Biochemist: The target is a NusG-like N-terminal domain-containing protein from Bacteroidota: MSKSDSRYWTAFYTKPRNEKKVAERLSEQGFDIYCPTRTVIKQWSDRKKKVKEPVFNSYIFANVDELERQEILRDQGVASSVFWLKKPVVIRSYEIEAIREFLEDYPEAKAENINLKYGQELEISDGPLRGERGELIKRKGNRVILNILSLNYSLQAEISVLKVQEI

The starting nanobody is: EVQLVESGGGVVQPGRSLRLSCAASGFAFSSKDMHWVRQAPGKGLEWIGNIEPDGTTVFNPSLKSLVTISRDDSTNTLYLQMNSLRAEDTAIYYCARILMLPFLLFILSIWGKGTLVTVSS

Co-folded model of the target and the binder:
């Protein structure tokens, strides 16, 4: 089985303000890393300077197999894999290319969390989705099922009631 | 410079129809998914639907029978047709170019300024 058959794009959380450093370090080690950046003009002393900031705070993307994913987790600036339904998130290659094209068209773009409200709104208080919001669909004992509705479709997640709070 | 400019809003009586337009410039409109979103006074954003480059549309299920979305790639114009308007359809209507990353719970978006639609007697 070739490495290309088991490779996929995924995401990692980084320590805050470490996104670019981690991406550079891991790229120098031969990993296929993508840290999307935006150009921002900031005042520096007595002149303006263009600075590149991460588009997705505390995130990097990487095209990896499982061995590479485990190796990346050893970097001191990497906090964890991003999980969806208890598995490393899978990002389609066309989504990565769409991010690149979007940033070519709109270099000042900034990522925003999905924040659409359809009913009782709860905020996730712990874990990889901390700070994300969802519409309560159903309560099931000590767990809640949230409709984290994106602009194109509904996403459902089962989250412990201890990890959400009413907003 | 990317621009999205909505037009066609105004005061309209209940039961009437209205067509909104969105003029796009500064990007390759014909190859992008385009979206309509609205915001009623004091409410959050409500997604209406989208249209893909090939003309395929997806709508918010609650609005599916009331709206149609179309595009004219020769004039870089996005359209929203709304029928049987009701008072609850009073909102600011935005066109947007949105890239959605659902499993990461992020979006990248470019929005127009919006056009106000008021449905009242």
């Amino acid at each position: 089985m070739s490495k290309s058959d088991s490779r996929y794009w995924t995401a990692f959380y980084t320590k805050p303000r470490n996104e670019k450093k981690v991406a550079e370090r891991l790229s120098e080690q031969g990993f296929d890393i993508y840290c999307p950046t935006r150009t921002v003009i900031k005042q520096w002393s007595d002149r303006k300077k263009k600075v590149k900031e991460p588009v997705f705070n505390s995130y990097i993307f990487a095209n990896v197999d499982e061995l590479e994913r485990q190796e990346i987790l050893r970097d001191q600036g990497v906090a964890s894999s991003v999980f969806w339904l208890k598995k490393p998130v899978v990002i389609r290659s066309y989504e990565i290319e769409a991010i690149r094209e979007f940033l070519e068209d709109y270099p000042e773009a900034k990522a925003e969390n999905i924040n659409l409200k359809y009913g009782q709104e709860l905020e996730i208080s712990d874990g990889p989705l901390r700070g994300e919001r969802g519409e309560l669909i159903k309560r099931k004992g000590n767990r809640v099922i949230l409709n984290i509705l994106s602009l194109n479709y509904s996403l459902q997640a089962e989250i412990s009631v201890l990890k959400v709070q009413e907003i | 410079e990317v621009q999205l400019v909505e037009s066609g809003g105004g005061v309209v009586q209940p039961g009437r129809s209205l067509r909104l337009s969105c003029a796009a410039s500064g990007f390759a409109f014909s190859s992008k998914d385009m979206h309509w979103v609205r915001q009623a006074p004091g409410k959050g954003l409500e997604w209406i639907g989208n249209i893909e480059p090939d003309g395929t549309t997806v709508f918010n299920p609650s609005l599916k029978s009331l709206v149609t979305i179309s595009r004219d790639d020769s004039t870089n114009t996005l359209y929203l047709q709304m029928n049987s308007l009701r008072a609850e359809d009073t909102a600011i209507y935005y066109c947007a170019r949105i890239l959605m990353l659902p499993f990461l719970l992020f979006i990248l978006s470019i929005w127009g300024k919006g056009t106000l639609v008021t449905v009242s007697s």

Structural biologist: All structures and binding effects here are computed, not measured.

Biochemist: Numbering each chain sequentially, is the binder mutation p.Leu108Ile expected to increase affinity?

Structural biologist: No, a large decrease is expected. Leu108, in CDR3, rests against target Phe56, Phe102 and Ala111, while the variant cannot be placed reliably. Isoleucine is similarly hydrophobic but branches nearer the backbone, so shape probably matters here.

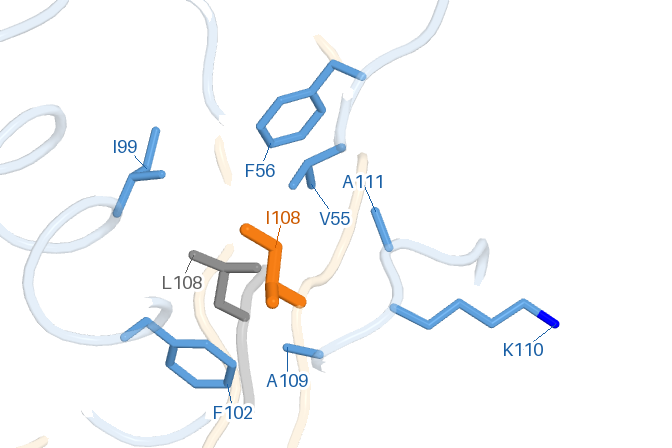
p.Leu108Ile, with the old side chain gray, the new one orange, and target residues including Phe56, Phe102 and Ala111 blue. In every panel, a dashed line is a polar contact in that particular model; some don't hold up in repeat predictions, and the text doesn't count them.

Biochemist: Would you keep p.Leu99Ile or drop it?

Structural biologist: Keep it; predicted binding improves, making this the parent. Both side chains touch target Ala98, Ile99 and Phe102, so local contacts don't explain the gain. The pose shifts, however: binder Leu45 gains a backbone hydrogen bond to target Lys117, while binder Leu105 loses its bond to target Ile114.

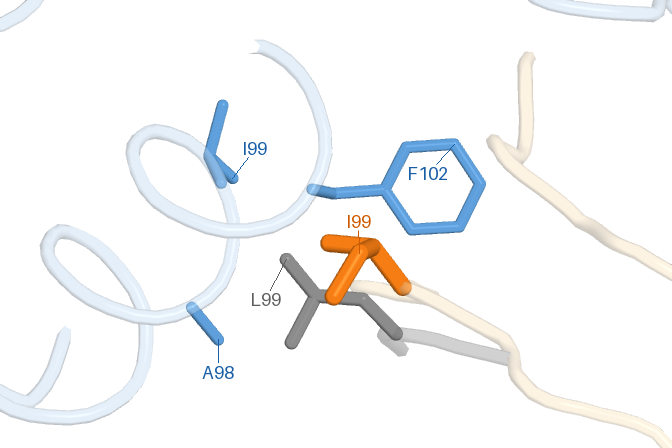
p.Leu99Ile beside target Ala98, Ile99 and Phe102.

Biochemist: Does p.Ile107Tyr improve complementarity?

Structural biologist: No, modelled binding worsens. Tyrosine retains the backbone hydrogen bond to target Glu112 but leans on that residue instead of Ile114. The binder moves and its framework loses backbone bonds to target Lys117, which may be the cost.

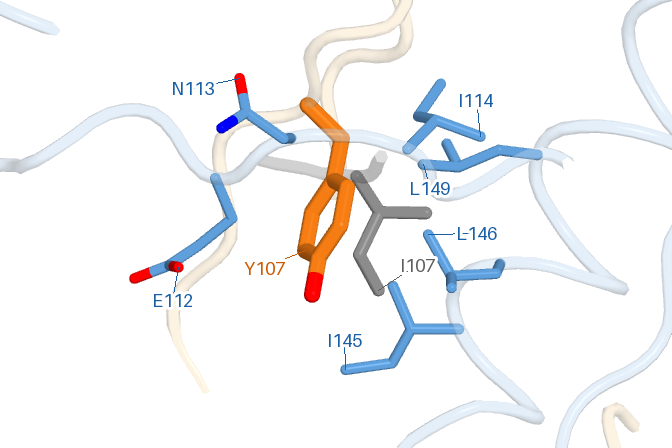
p.Ile107Tyr near target Glu112 and Ile114, with the parent overlaid on the new pose.

Biochemist: Which direction does binding move with p.Phe103Pro, p.Ile107Tyr and p.Ile110Tyr together?

Structural biologist: Sharply downward in the prediction, with no dependable pose. In the parent, Phe103 lies in a hydrophobic target patch including Tyr59, Phe61, Trp84, Val89 and Ile91, while binder Ile110 meets target Phe102 and Tyr106. Either site might be disturbed, and Tyr107 is already unfavorable alone.

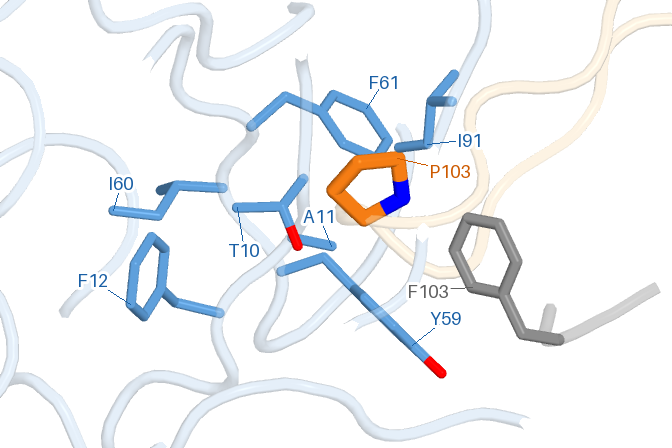
p.Phe103Pro overlaid on the parent's pose, near target Tyr59, Phe61 and Ile91.

Biochemist: Is p.Phe103Ser expected to raise affinity?

Structural biologist: No, a decrease is expected. Serine still touches target Ile91 and hydrogen-bonds to Glu95 and the Val90 backbone, but gives up most of the hydrophobic patch. The polar bonds apparently cannot replace the ring's burial.

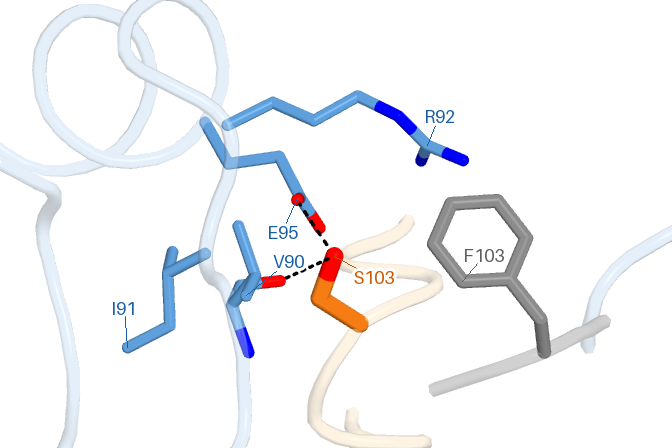
p.Phe103Ser near target Val90, Ile91 and Glu95, with the parent overlaid on the new pose.

Biochemist: Would you keep a variant with p.Ile99Val, p.Phe106Tyr and p.Leu108Asp?

Structural biologist: Drop it; predicted binding suffers badly. Val99 loses target Ile99, and Tyr106 trades target Ala111 and Asn113 for Ile114 and a backbone bond to Glu112. Asp108 bonds through its backbone to target Lys110, but leaves leucine's hydrophobic site and approaches the negative Glu112. Lost burial and repulsion are plausible causes, though this round isolates neither.

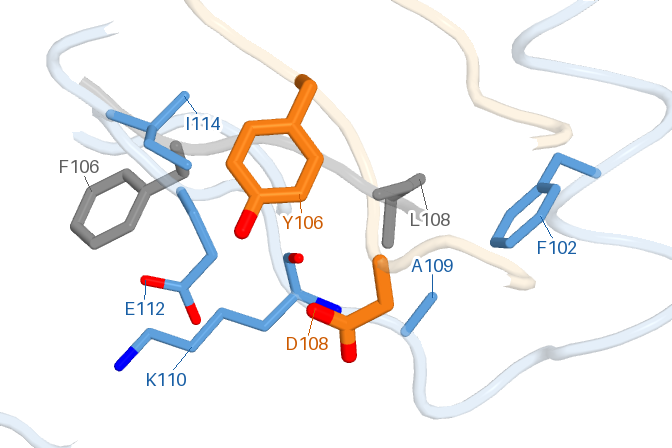
p.Leu108Asp and p.Phe106Tyr near target Phe102, Lys110 and Glu112, with the parent overlaid on the new pose.

Biochemist: Do p.Phe27Lys, p.Ser109Pro and p.Ile110Val improve the fit?

Structural biologist: No, computed binding is far worse. Lys27, in CDR1, forms a salt bridge to target Asp105 where phenylalanine has no steady contact, but binder Arg97 loses its own bridge, suggesting competition. Pro109, like serine, only grazes target Phe102, and the smaller Val110 loses target Tyr106. Their effects can't be separated.

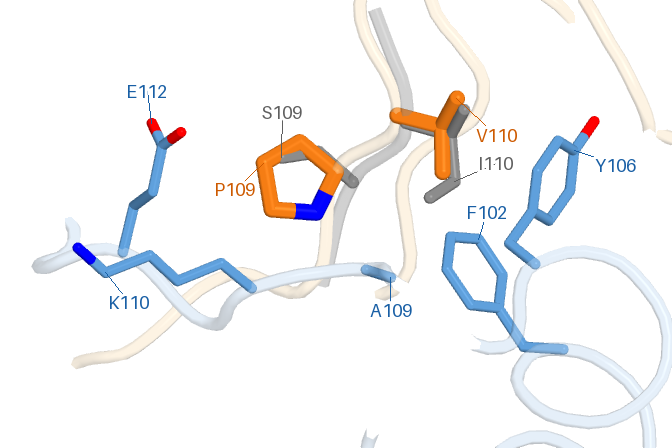
p.Ile110Val and p.Ser109Pro near target Phe102 and Tyr106, with the parent overlaid on the new pose.

Biochemist: Which way does binding go with p.Leu101Arg?

Structural biologist: Steeply downward, as modelled. Leucine lies against target Glu95, yet arginine forms no salt bridge there and merely brushes Ser154. Neighboring binder Pro102 also loses target Trp84. An acid nearby evidently doesn't guarantee that a positive charge will fit.

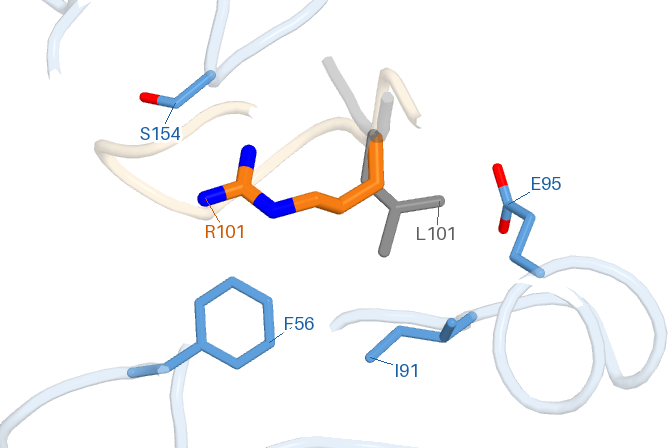
p.Leu101Arg with target Phe56, Ile91, Glu95 and Ser154.

Biochemist: Should p.Phe103Pro alone increase affinity?

Structural biologist: No, a decrease is expected. Of phenylalanine's target contacts, proline retains only Val89. As with serine, lost hydrophobic coverage seems responsible. The earlier triple mutant fares worse, so its tyrosines probably add to the damage.

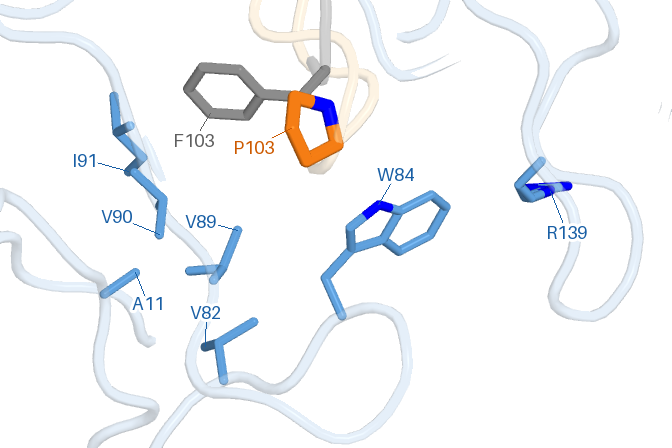
p.Phe103Pro beside target Trp84, Val89 and Ile91.

Biochemist: Keep or drop p.Arg97Tyr?

Structural biologist: Drop it; predicted binding falls greatly, and no convincing complex emerges. Arg97, at the start of CDR3, lies against target Phe102 and forms a salt bridge with Asp105. Tyrosine offers a packing surface but lacks the charge that probably anchors this position.

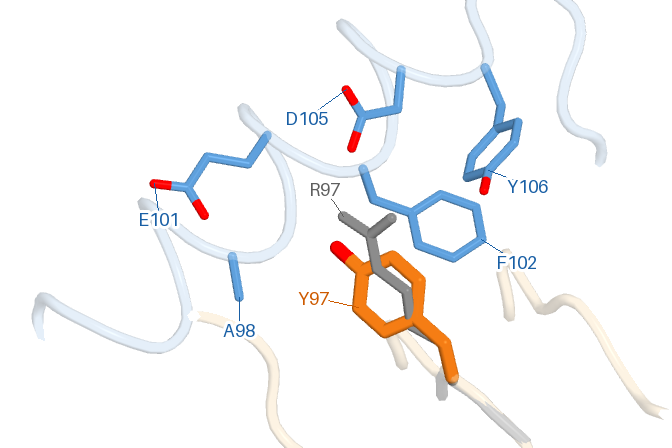
p.Arg97Tyr overlaid on the parent's pose, near target Phe102 and Asp105.

Biochemist: Does p.Phe106Arg improve complementarity?

Structural biologist: Yes, predicted binding improves, and this becomes the parent. Phenylalanine sits along target Ala111, Glu112 and Asn113. Arginine retains Ala111, reaches Phe56 and hydrogen-bonds to Asn113. Its long aliphatic stem and polar tip seem suited to this mixed surface.

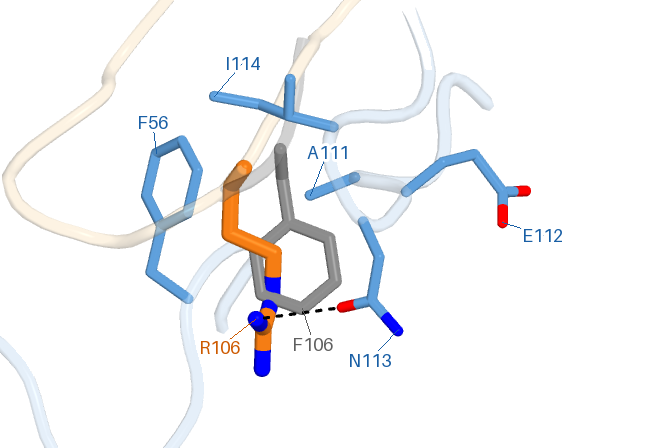
p.Phe106Arg with target Phe56, Ala111 and Asn113.

Biochemist: Where does binding move with p.Lys32Ser, p.Phe103Leu and p.Ile110Tyr?

Structural biologist: Far downward in the prediction, leaving the pose uncertain. Serine cannot reproduce the salt bridge from binder Lys32 to target Glu101. Leu103 removes the ring beside target Val89 and Ile91, and Tyr110 adds bulk where isoleucine meets target Phe102 and Tyr106. Any could contribute.

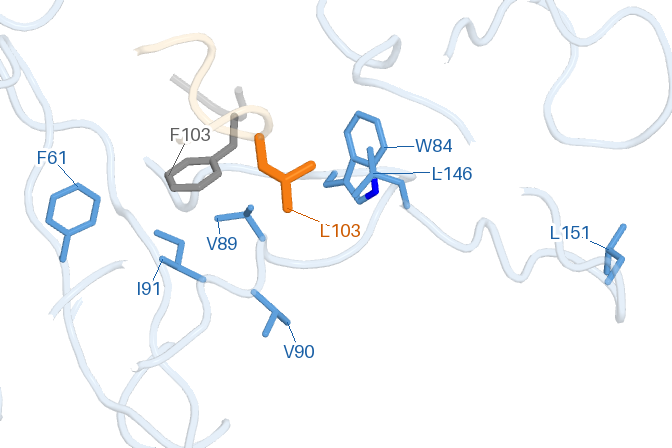
p.Phe103Leu near target Phe61, Trp84, Val89 and Ile91.

Biochemist: Are p.Val58Asn, p.Ile99Leu and p.Ile107Tyr together expected to increase affinity?

Structural biologist: Yes, an increase is expected, and all three pass into the parent. Binder position 58, in CDR2, has no lasting target contact either way. The restored Leu99 keeps target Ala98, Ile99 and Phe102. In a shifted pose, Tyr107 preserves isoleucine's contacts with target Glu112 and Ile114 and adds Asn113. Since tyrosine alone is unfavorable in an earlier parent, context seems to matter, and no single mutation earns the credit.

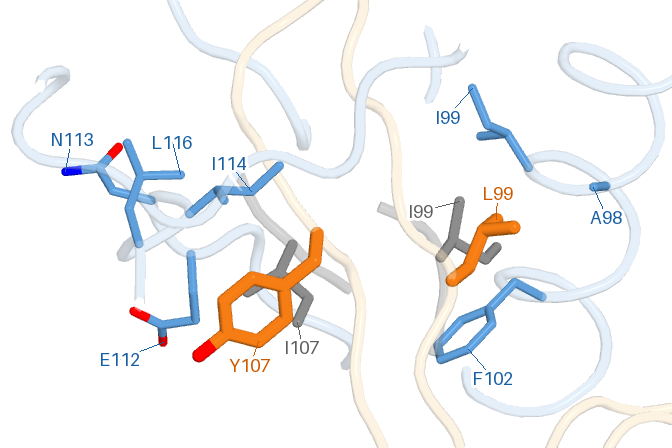
p.Ile107Tyr and p.Ile99Leu with target Ala98, Ile99, Phe102, Glu112, Asn113 and Ile114.

Biochemist: Would you keep the combination of p.Lys32Tyr, p.Leu99Ile and p.Leu101Phe?

Structural biologist: Drop it; modelled binding suffers severely, with no trustworthy placement. It removes the charge that pairs with target Glu101 and enlarges binder Leu101, which now touches target Phe56 and Ile99. Those are likelier culprits than p.Leu99Ile, which is favorable earlier, but that remains an inference.

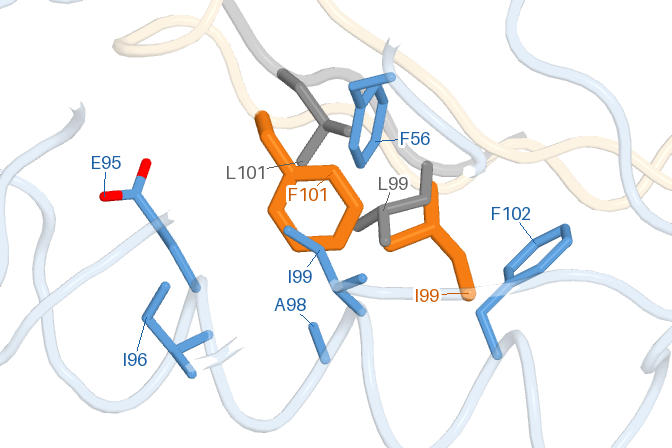
p.Leu101Phe and p.Leu99Ile overlaid on the parent's pose, near target Phe56, Ile99 and Phe102.

Biochemist: Does p.Leu108Glu make the interface more complementary?

Structural biologist: No, computed binding worsens greatly, and the variant finds no reliable pose. Putting a carboxylate where leucine meets target Phe56, Phe102 and Ala111 would probably strip water from the charge without supplying a partner.

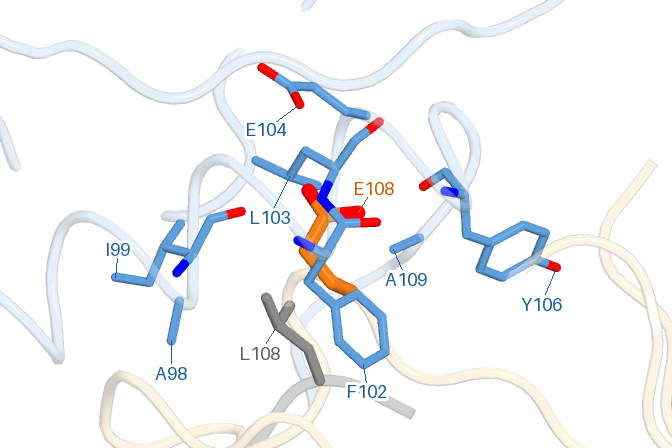
p.Leu108Glu overlaid on the parent's pose, near target Ile99, Phe102 and Leu103.

Biochemist: Which direction does binding move with p.Glu52Trp?

Structural biologist: Nowhere much; the prediction stays about flat, so the parent stands. The pose shifts, but neither side chain at this CDR2 position steadily engages the target, which may explain the indifference.

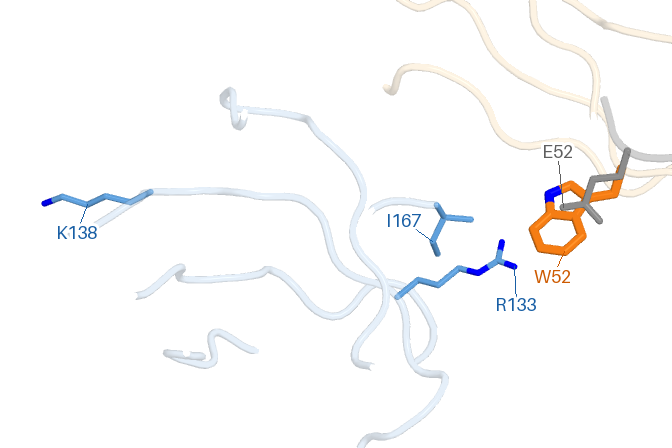
p.Glu52Trp with target Arg133, Lys138 and Ile167.

Biochemist: Which design comes out best overall?

Structural biologist: The one carrying p.Val58Asn, p.Phe106Arg and p.Ile107Tyr, with position 99 back at leucine. It is predicted to bind far better than the start, with a confidently modelled interface: EVQLVESGGGVVQPGRSLRLSCAASGFAFSSKDMHWVRQAPGKGLEWIGNIEPDGTTNFNPSLKSLVTISRDDSTNTLYLQMNSLRAEDTAIYYCARILMLPFLLRYLSIWGKGTLVTVSS

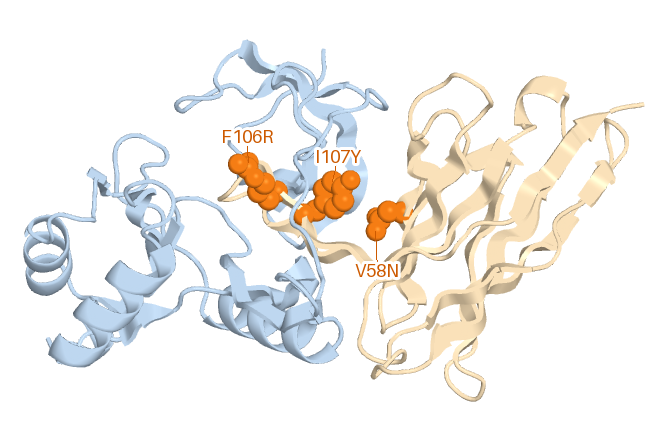
The final complex, with the target pale blue, the binder pale orange and side chains that differ from the start as orange spheres.

Biochemist: What does this target want from a binder?

Structural biologist: The predictions favor a largely hydrophobic CDR3 covering target Phe56, Phe61, Ile91, Ile99 and Phe102. On the binder, that means leucine at 101 and 108, phenylalanine at 103, and leucine or isoleucine at 99, supported by Leu104 and Ile110.

Around that core, they favor positive charges at binder 32 and 97, facing target Glu101 and Asp105, and arginine at 106, bonding to target Asn113. Binder Leu105 and Tyr107 pair their backbones with target Ile114 and Glu112, though tyrosine's value appears to depend on context.

They argue against losing the ring at binder 103, placing isoleucine or an acid at 108, putting arginine at 101, or giving up the Arg97 salt bridge.